Shaping a minibinder for a YbhB/YbcL family protein

The starting design is a helical minibinder of 88 residues that cannot be placed reliably on its target, a YbhB/YbcL family Raf kinase inhibitor-like protein from the bacterial candidate phyla. All structures and outcomes here are computed, and none is confirmed by experiment.

Target sequence: MIIGSTGFENEGYIPSKYTCDGEGEVPTITVLEPPEETKSFVLIVEDPDAPAGLWIHWMVWNIRPSGNITSKSSIESSVVGKNSSGNREWDPICPPNGEHRYFFKIYALDKMIDTDPEKTTIQILEGVIEKHIIGYAELVGRYKREF

Starting binder: DEEIRDRVRANFRARRYAREGDADSAAEVMSEFLRKYGDKIPKSSPSGGGSYNAQIERAFEELLRAFEREGVDLSRLREAFEEYLRRR

Each candidate carries substitutions in the binder and is compared with the parent sequence, the best design so far.

1. Q: Is the interaction with the target likely to be reinforced by R15K? A: No, it is likely left as is. Lysine keeps the positive charge at this position in helix 1. Neither version docks convincingly, so there are no contacts to compare, and the starting design remains the parent sequence.

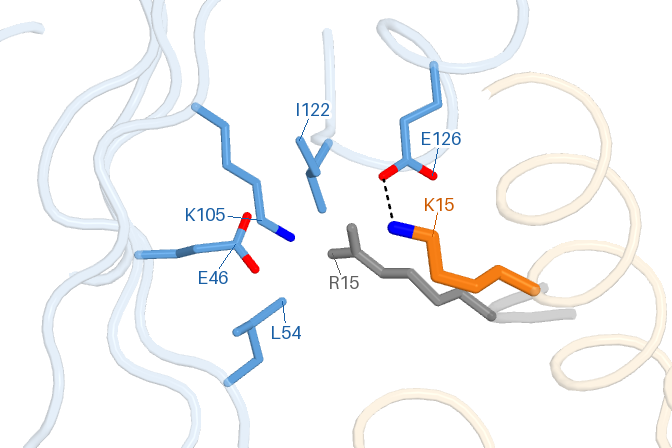
R15K, with the old side chain in gray, the new one in orange and target residues, including E46, K105 and E126, in blue. Throughout, dashed lines are the polar contacts of just the one model drawn; the discussion ignores those that don't recur across predictions.

2. Q: Would the R58N, R69H candidate outcompete the parent sequence for the target? A: Yes, it is predicted to, by a wide margin. A definite pose emerges, in which N58 on binder helix 3 rests against target F103 and hydrogen-bonds to target E138. Farther along that helix, H69 makes no lasting contact. A neutral amide may suit the neighborhood of target R101 better than arginine does, but neither substitution is tested alone. Both are carried forward.

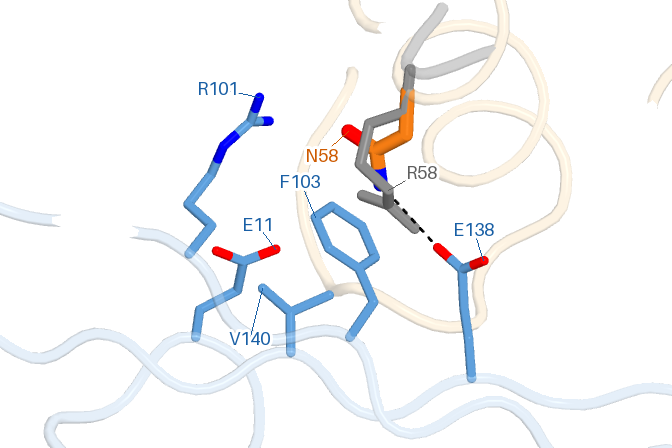
R58N, with target R101, F103 and E138.

3. Q: Is the Q55L candidate predicted to bind less or more avidly than the parent sequence? A: Far less avidly. In binder helix 3, Q55 lies against target Y136 and E138, whereas leucine only grazes E138. Binder N58 also loses its hydrogen bond, and binder R9 its contact with target K131. In this background, glutamine may help to seat the helix, and it stays.

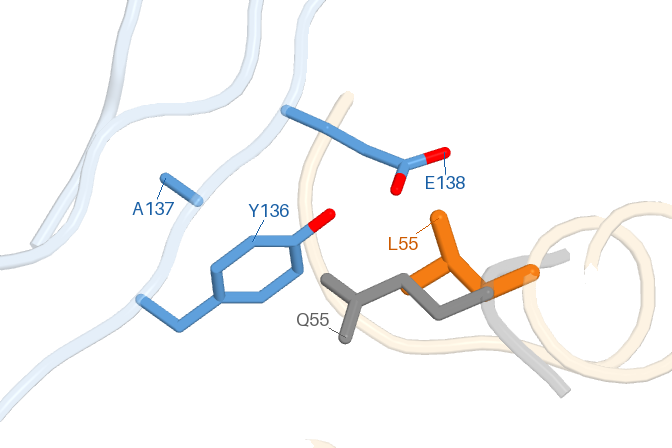
Q55L, with target Y136, A137 and E138.

4. Q: Up, down or flat: where do N11E, Q55L and E62R together send predicted binding? A: Up. Binder E62, in helix 3, sits near the similarly charged target E46. Arginine instead forms salt bridges with target E46 and E138 and leans on P48 and F103, despite the nearby K105. Binder position 11 brushes target K105 either way, while L55 keeps contact with target E138 but loses Y136. Since Q55L alone hurts, the charge reversal is a plausible source of the gain, though it is not isolated. All three substitutions enter the parent sequence.

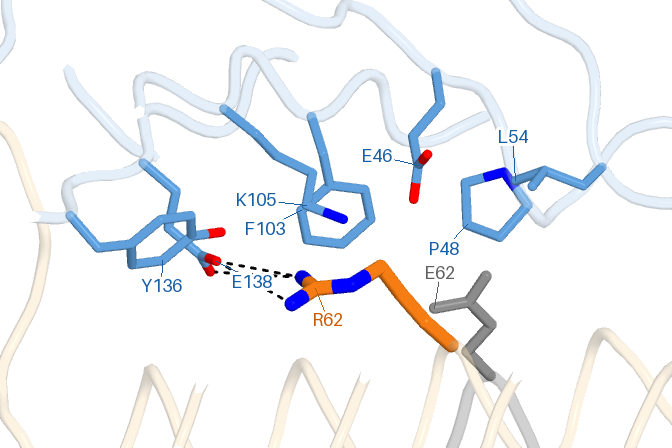
E62R, with target E46, P48, F103, K105 and E138.

5. Q: How does the F12M, R15K candidate stack up against the parent sequence on modelled binding? A: Behind it, so neither is kept. In binder helix 1, methionine touches the same target residues as phenylalanine: Y107, E126, I129, E130 and I133. Binder K15 keeps arginine's salt bridge to target E126 but loses the one to E46. Binder V8 also leaves target I133, while binder R5 gains target I134. The cost may lie in the missing aromatic ring, lysine's shorter reach, or both.

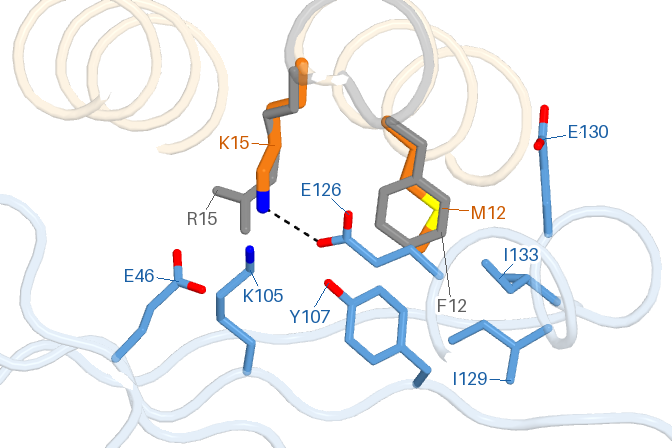
F12M and R15K, with target E46, Y107, E126, I129 and I133.

6. Q: Is the combination of R15E, L55Y and R65I expected to enhance or reduce affinity? A: It is expected to reduce it greatly, and is set aside. Binder E15 trades salt bridges to target E46 and E126 for a like charge beside E126. In helix 3, I65 still meets target P48 but cannot pair with D49 as arginine does, and binder R62 slips off target F103. Binder Y55 spreads over target Y136, A137 and E138, and binder R19 gains a bridge to target E126, but these apparently cannot offset the lost charge pairs.

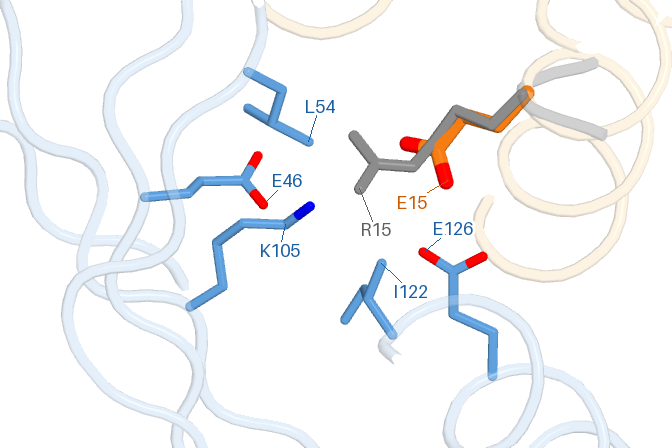
R15E, with target E46, K105 and E126.

7. Q: Are E11S, F12L and R65A likely to reinforce the interaction? A: No, they likely undermine it severely, and are dropped. No dependable pose remains. In the parent sequence, E11 only skims target K105, but F12 covers the patch around target Y107 and I129, and R65 pairs with target D49. Shrinking both side chains may loosen helices 1 and 3 at once.

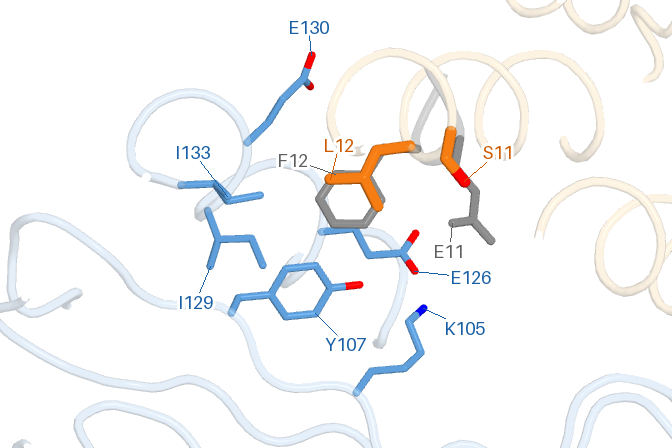
F12L and E11S, with target K105, Y107, I129 and I133.

8. Q: Would the R62E, A66V, H69E candidate outcompete the parent sequence? A: No, it is predicted to lose heavily and is not kept. Its placement becomes uncertain. Of these helix 3 residues, A66 has no regular partner and H69 only brushes target P51, A52 and G53, whereas R62 bridges target E46 and E138. Returning an acid to that acidic spot is the most evident suspect.

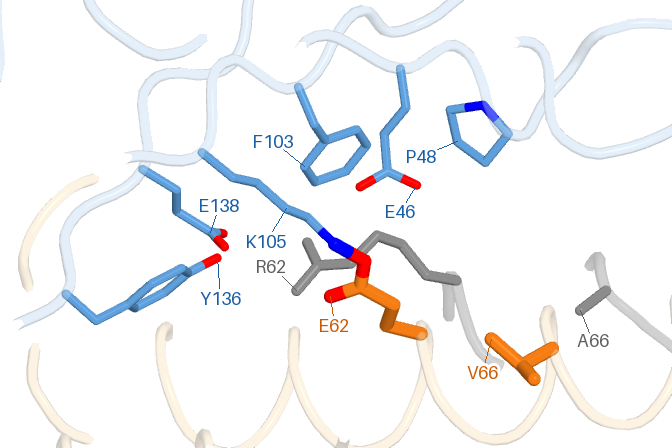
R62E and A66V, with target E46, F103 and E138.

9. Q: Should we expect the V72L candidate to bind less or more avidly than the parent sequence? A: More avidly, by prediction, and V72L is carried forward. Neither valine nor leucine at this loop position stays in touch with the target, so direct contacts do not explain the gain. In the new parent sequence, H69 hydrogen-bonds to the backbone of target P48, and R62 bridges target E138 but no longer E46, which hints at a small shift in seating.

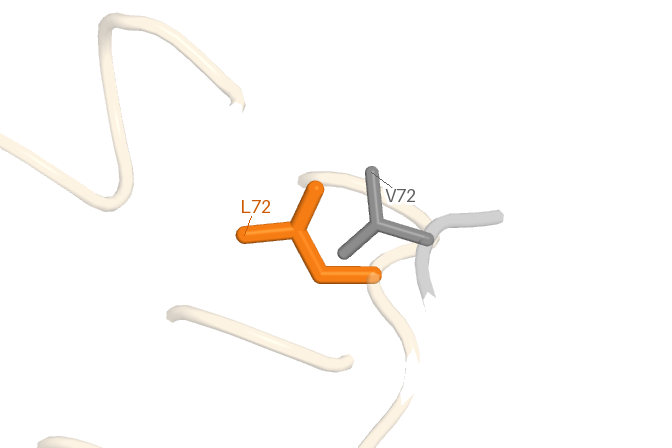
V72L, with no target residue near enough to draw.

10. Q: Up, down or flat: how do L55R and H69S affect computed binding? A: Sharply down, with no trustworthy pose, so the parent sequence stands. Its L55 rests on target E138, and its H69 lies against target G53 while bonding to the P48 backbone. Serine may be too short to reach that loop. Arginine might look a natural partner for target E138, but this pair cannot show what it does alone.

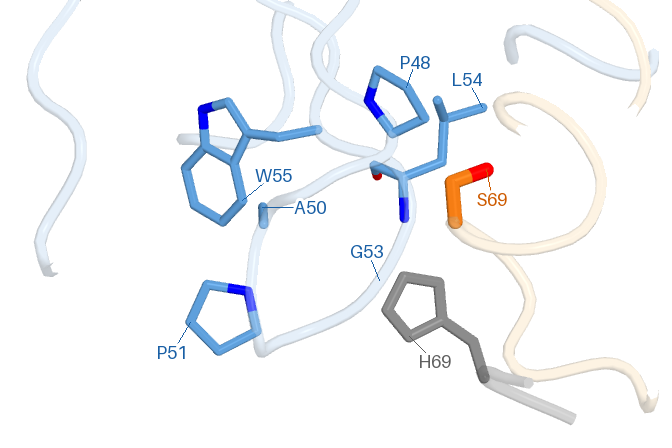
H69S, laid onto the parent sequence's pose, with target P48, P51 and G53.

11. Q: How does the E11I, E61F candidate stack up on predicted binding? A: Far behind the parent sequence, and it is discarded. It finds no clear seat on the target. Binder E11 hardly reaches target K105, but E61 in helix 3 forms a salt bridge with target R101. Phenylalanine cannot supply that charge, which may account for the loss, although E11I could share the blame.

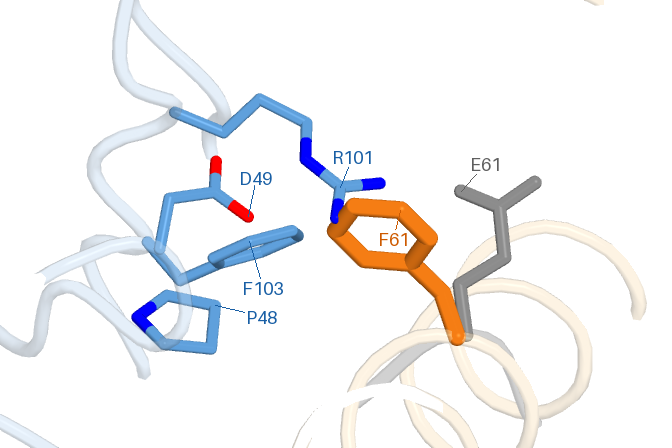
E61F, laid onto the parent sequence's pose, with target D49, R101 and F103.

12. Q: Are R9T, E11D and R65K together expected to be affinity-enhancing or affinity-reducing? A: Expected to be reducing, so none is kept. Binder R9 lies along target E130 and hydrogen-bonds to its backbone, whereas threonine merely grazes it. Binder K65 touches target P48 and D49 without the salt bridge, and binder D11 remains marginal. Elsewhere, binder R62 regains its bridge to target E46, R5 swaps packing against target I133 for a backbone hydrogen bond, and I4 leaves target Y136. Arginine's long reach may matter at both 9 and 65.

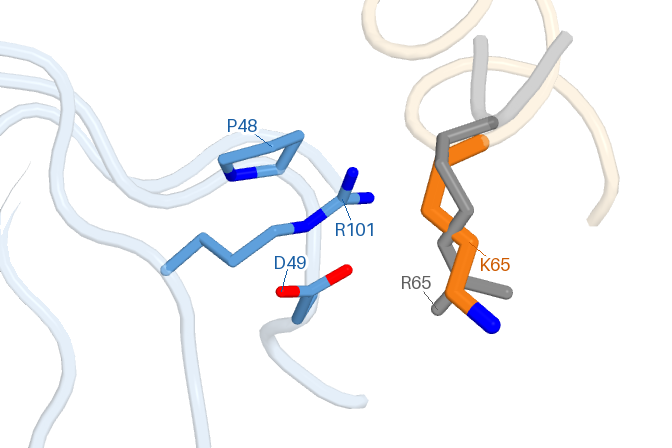
R65K, with target P48, D49 and R101.

13. Q: Is the interaction likely to be reinforced by E11L and R65E? A: No, it is likely undermined badly, and the parent sequence stays. The candidate has no settled pose. Leucine replaces a residue that scarcely meets the target, while glutamate removes the partner of target D49 and would face it with a like charge. The nearby target R101 apparently offers too little compensation.

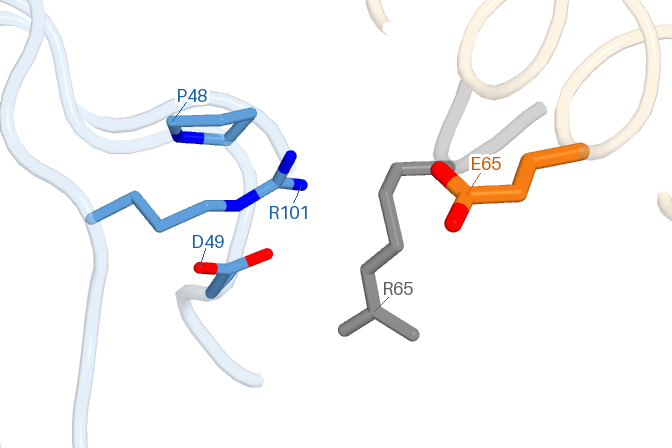
R65E, with target P48, D49 and R101.

14. Q: Would the G48Q, R62E, H69R candidate outcompete the parent sequence? A: No, it is predicted to lose by a long way, and is dropped. It cannot be placed with confidence. Binder G48, in a loop, has no stable target contact, but R62 pairs with target E138 and H69 fits against target P48 and G53. Repulsion at position 62 is again plausible, though the bulkier arginine or the loss of a flexible glycine may contribute.

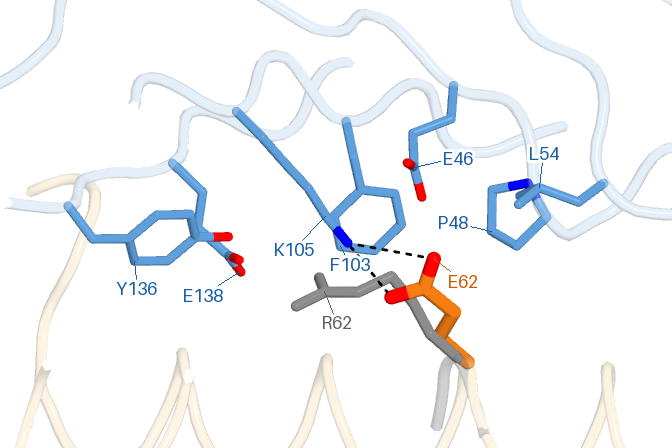
R62E, with target E46, P48, F103 and E138.

15. Q: Is the R9L, R15K, A54R candidate predicted to bind less or more avidly? A: About equally avidly, so the parent sequence is retained. Binder L9 still lies against target E130 but lacks the backbone hydrogen bond, and K15 bridges target E126 but not E46. In binder helix 3, R54 forms a salt bridge with the target's E11, where alanine makes no steady contact. The gain and the losses may cancel.

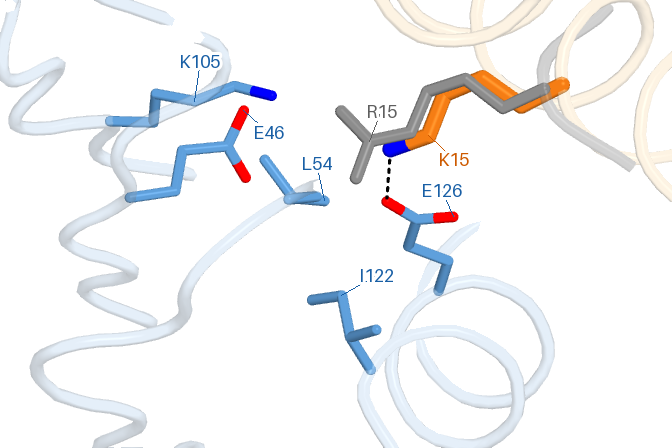
R15K, with target E46, K105 and E126.

16. Q: Up, down or flat: what does S47V do to predicted binding? A: Flat, and it is not adopted. Neither serine nor valine in this binder loop holds any contact with the target, which fits the lack of effect.

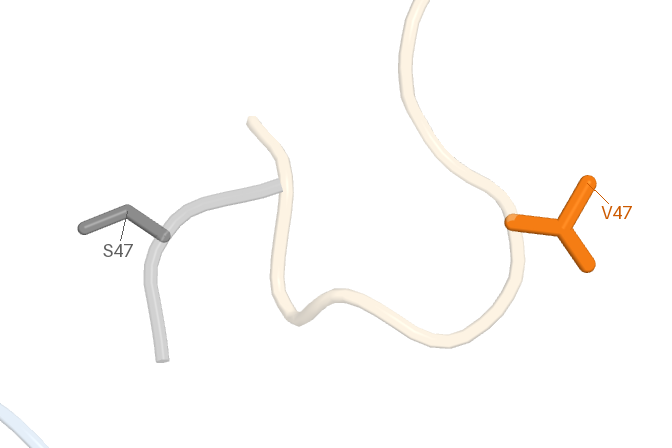
S47V, with the old binder laid onto the new pose and no target residue near enough to draw.

The best design overall is candidate 9, which carries N11E, Q55L, R58N, E62R, R69H and V72L. It is predicted to bind far better than the starting design, with a confidently modelled interface.

Final binder: DEEIRDRVRAEFRARRYAREGDADSAAEVMSEFLRKYGDKIPKSSPSGGGSYNALIENAFERLLRAFEHEGLDLSRLREAFEEYLRRR

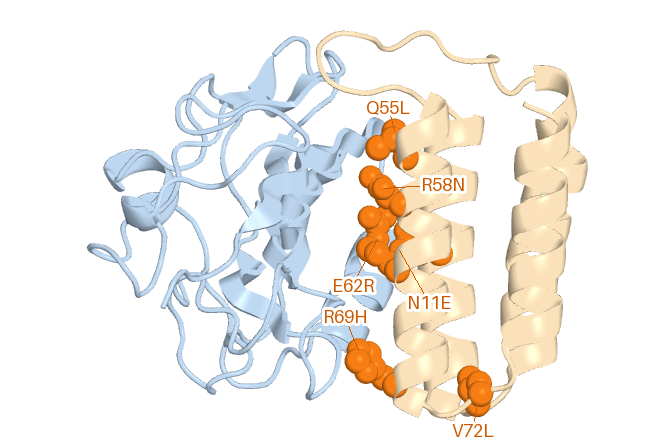
The final complex, with the target in pale blue, the binder in pale orange and side chains that differ from the start as orange spheres.

What, then, does this target want? On binder helix 1, the predictions favor a hydrophobic center of I4, V8 and F12, covering target Y107, I129, I133 and Y136. Arginines surround it: R15 pairs with target E46 and E126, R9 and R16 engage target E130, and R5, R7 and R19 add packing. Lysine at 15 appears tolerable in some backgrounds.

On binder helix 3, they favor matched charges and hydrogen bonds: N58 and R62 toward target E138, E61 toward target R101, R65 toward target D49, and H69 at the backbone of target P48. Leucine at binder position 72 helps without a direct contact, while leucine at 55 hurts alone and is retained only alongside other substitutions.

The predictions disfavor acids at binder positions 15, 62 and 65, smaller replacements for F12, and the loss of E61, R65 or H69. Most of these preferences come from combined substitutions, so they remain inferences about the individual positions.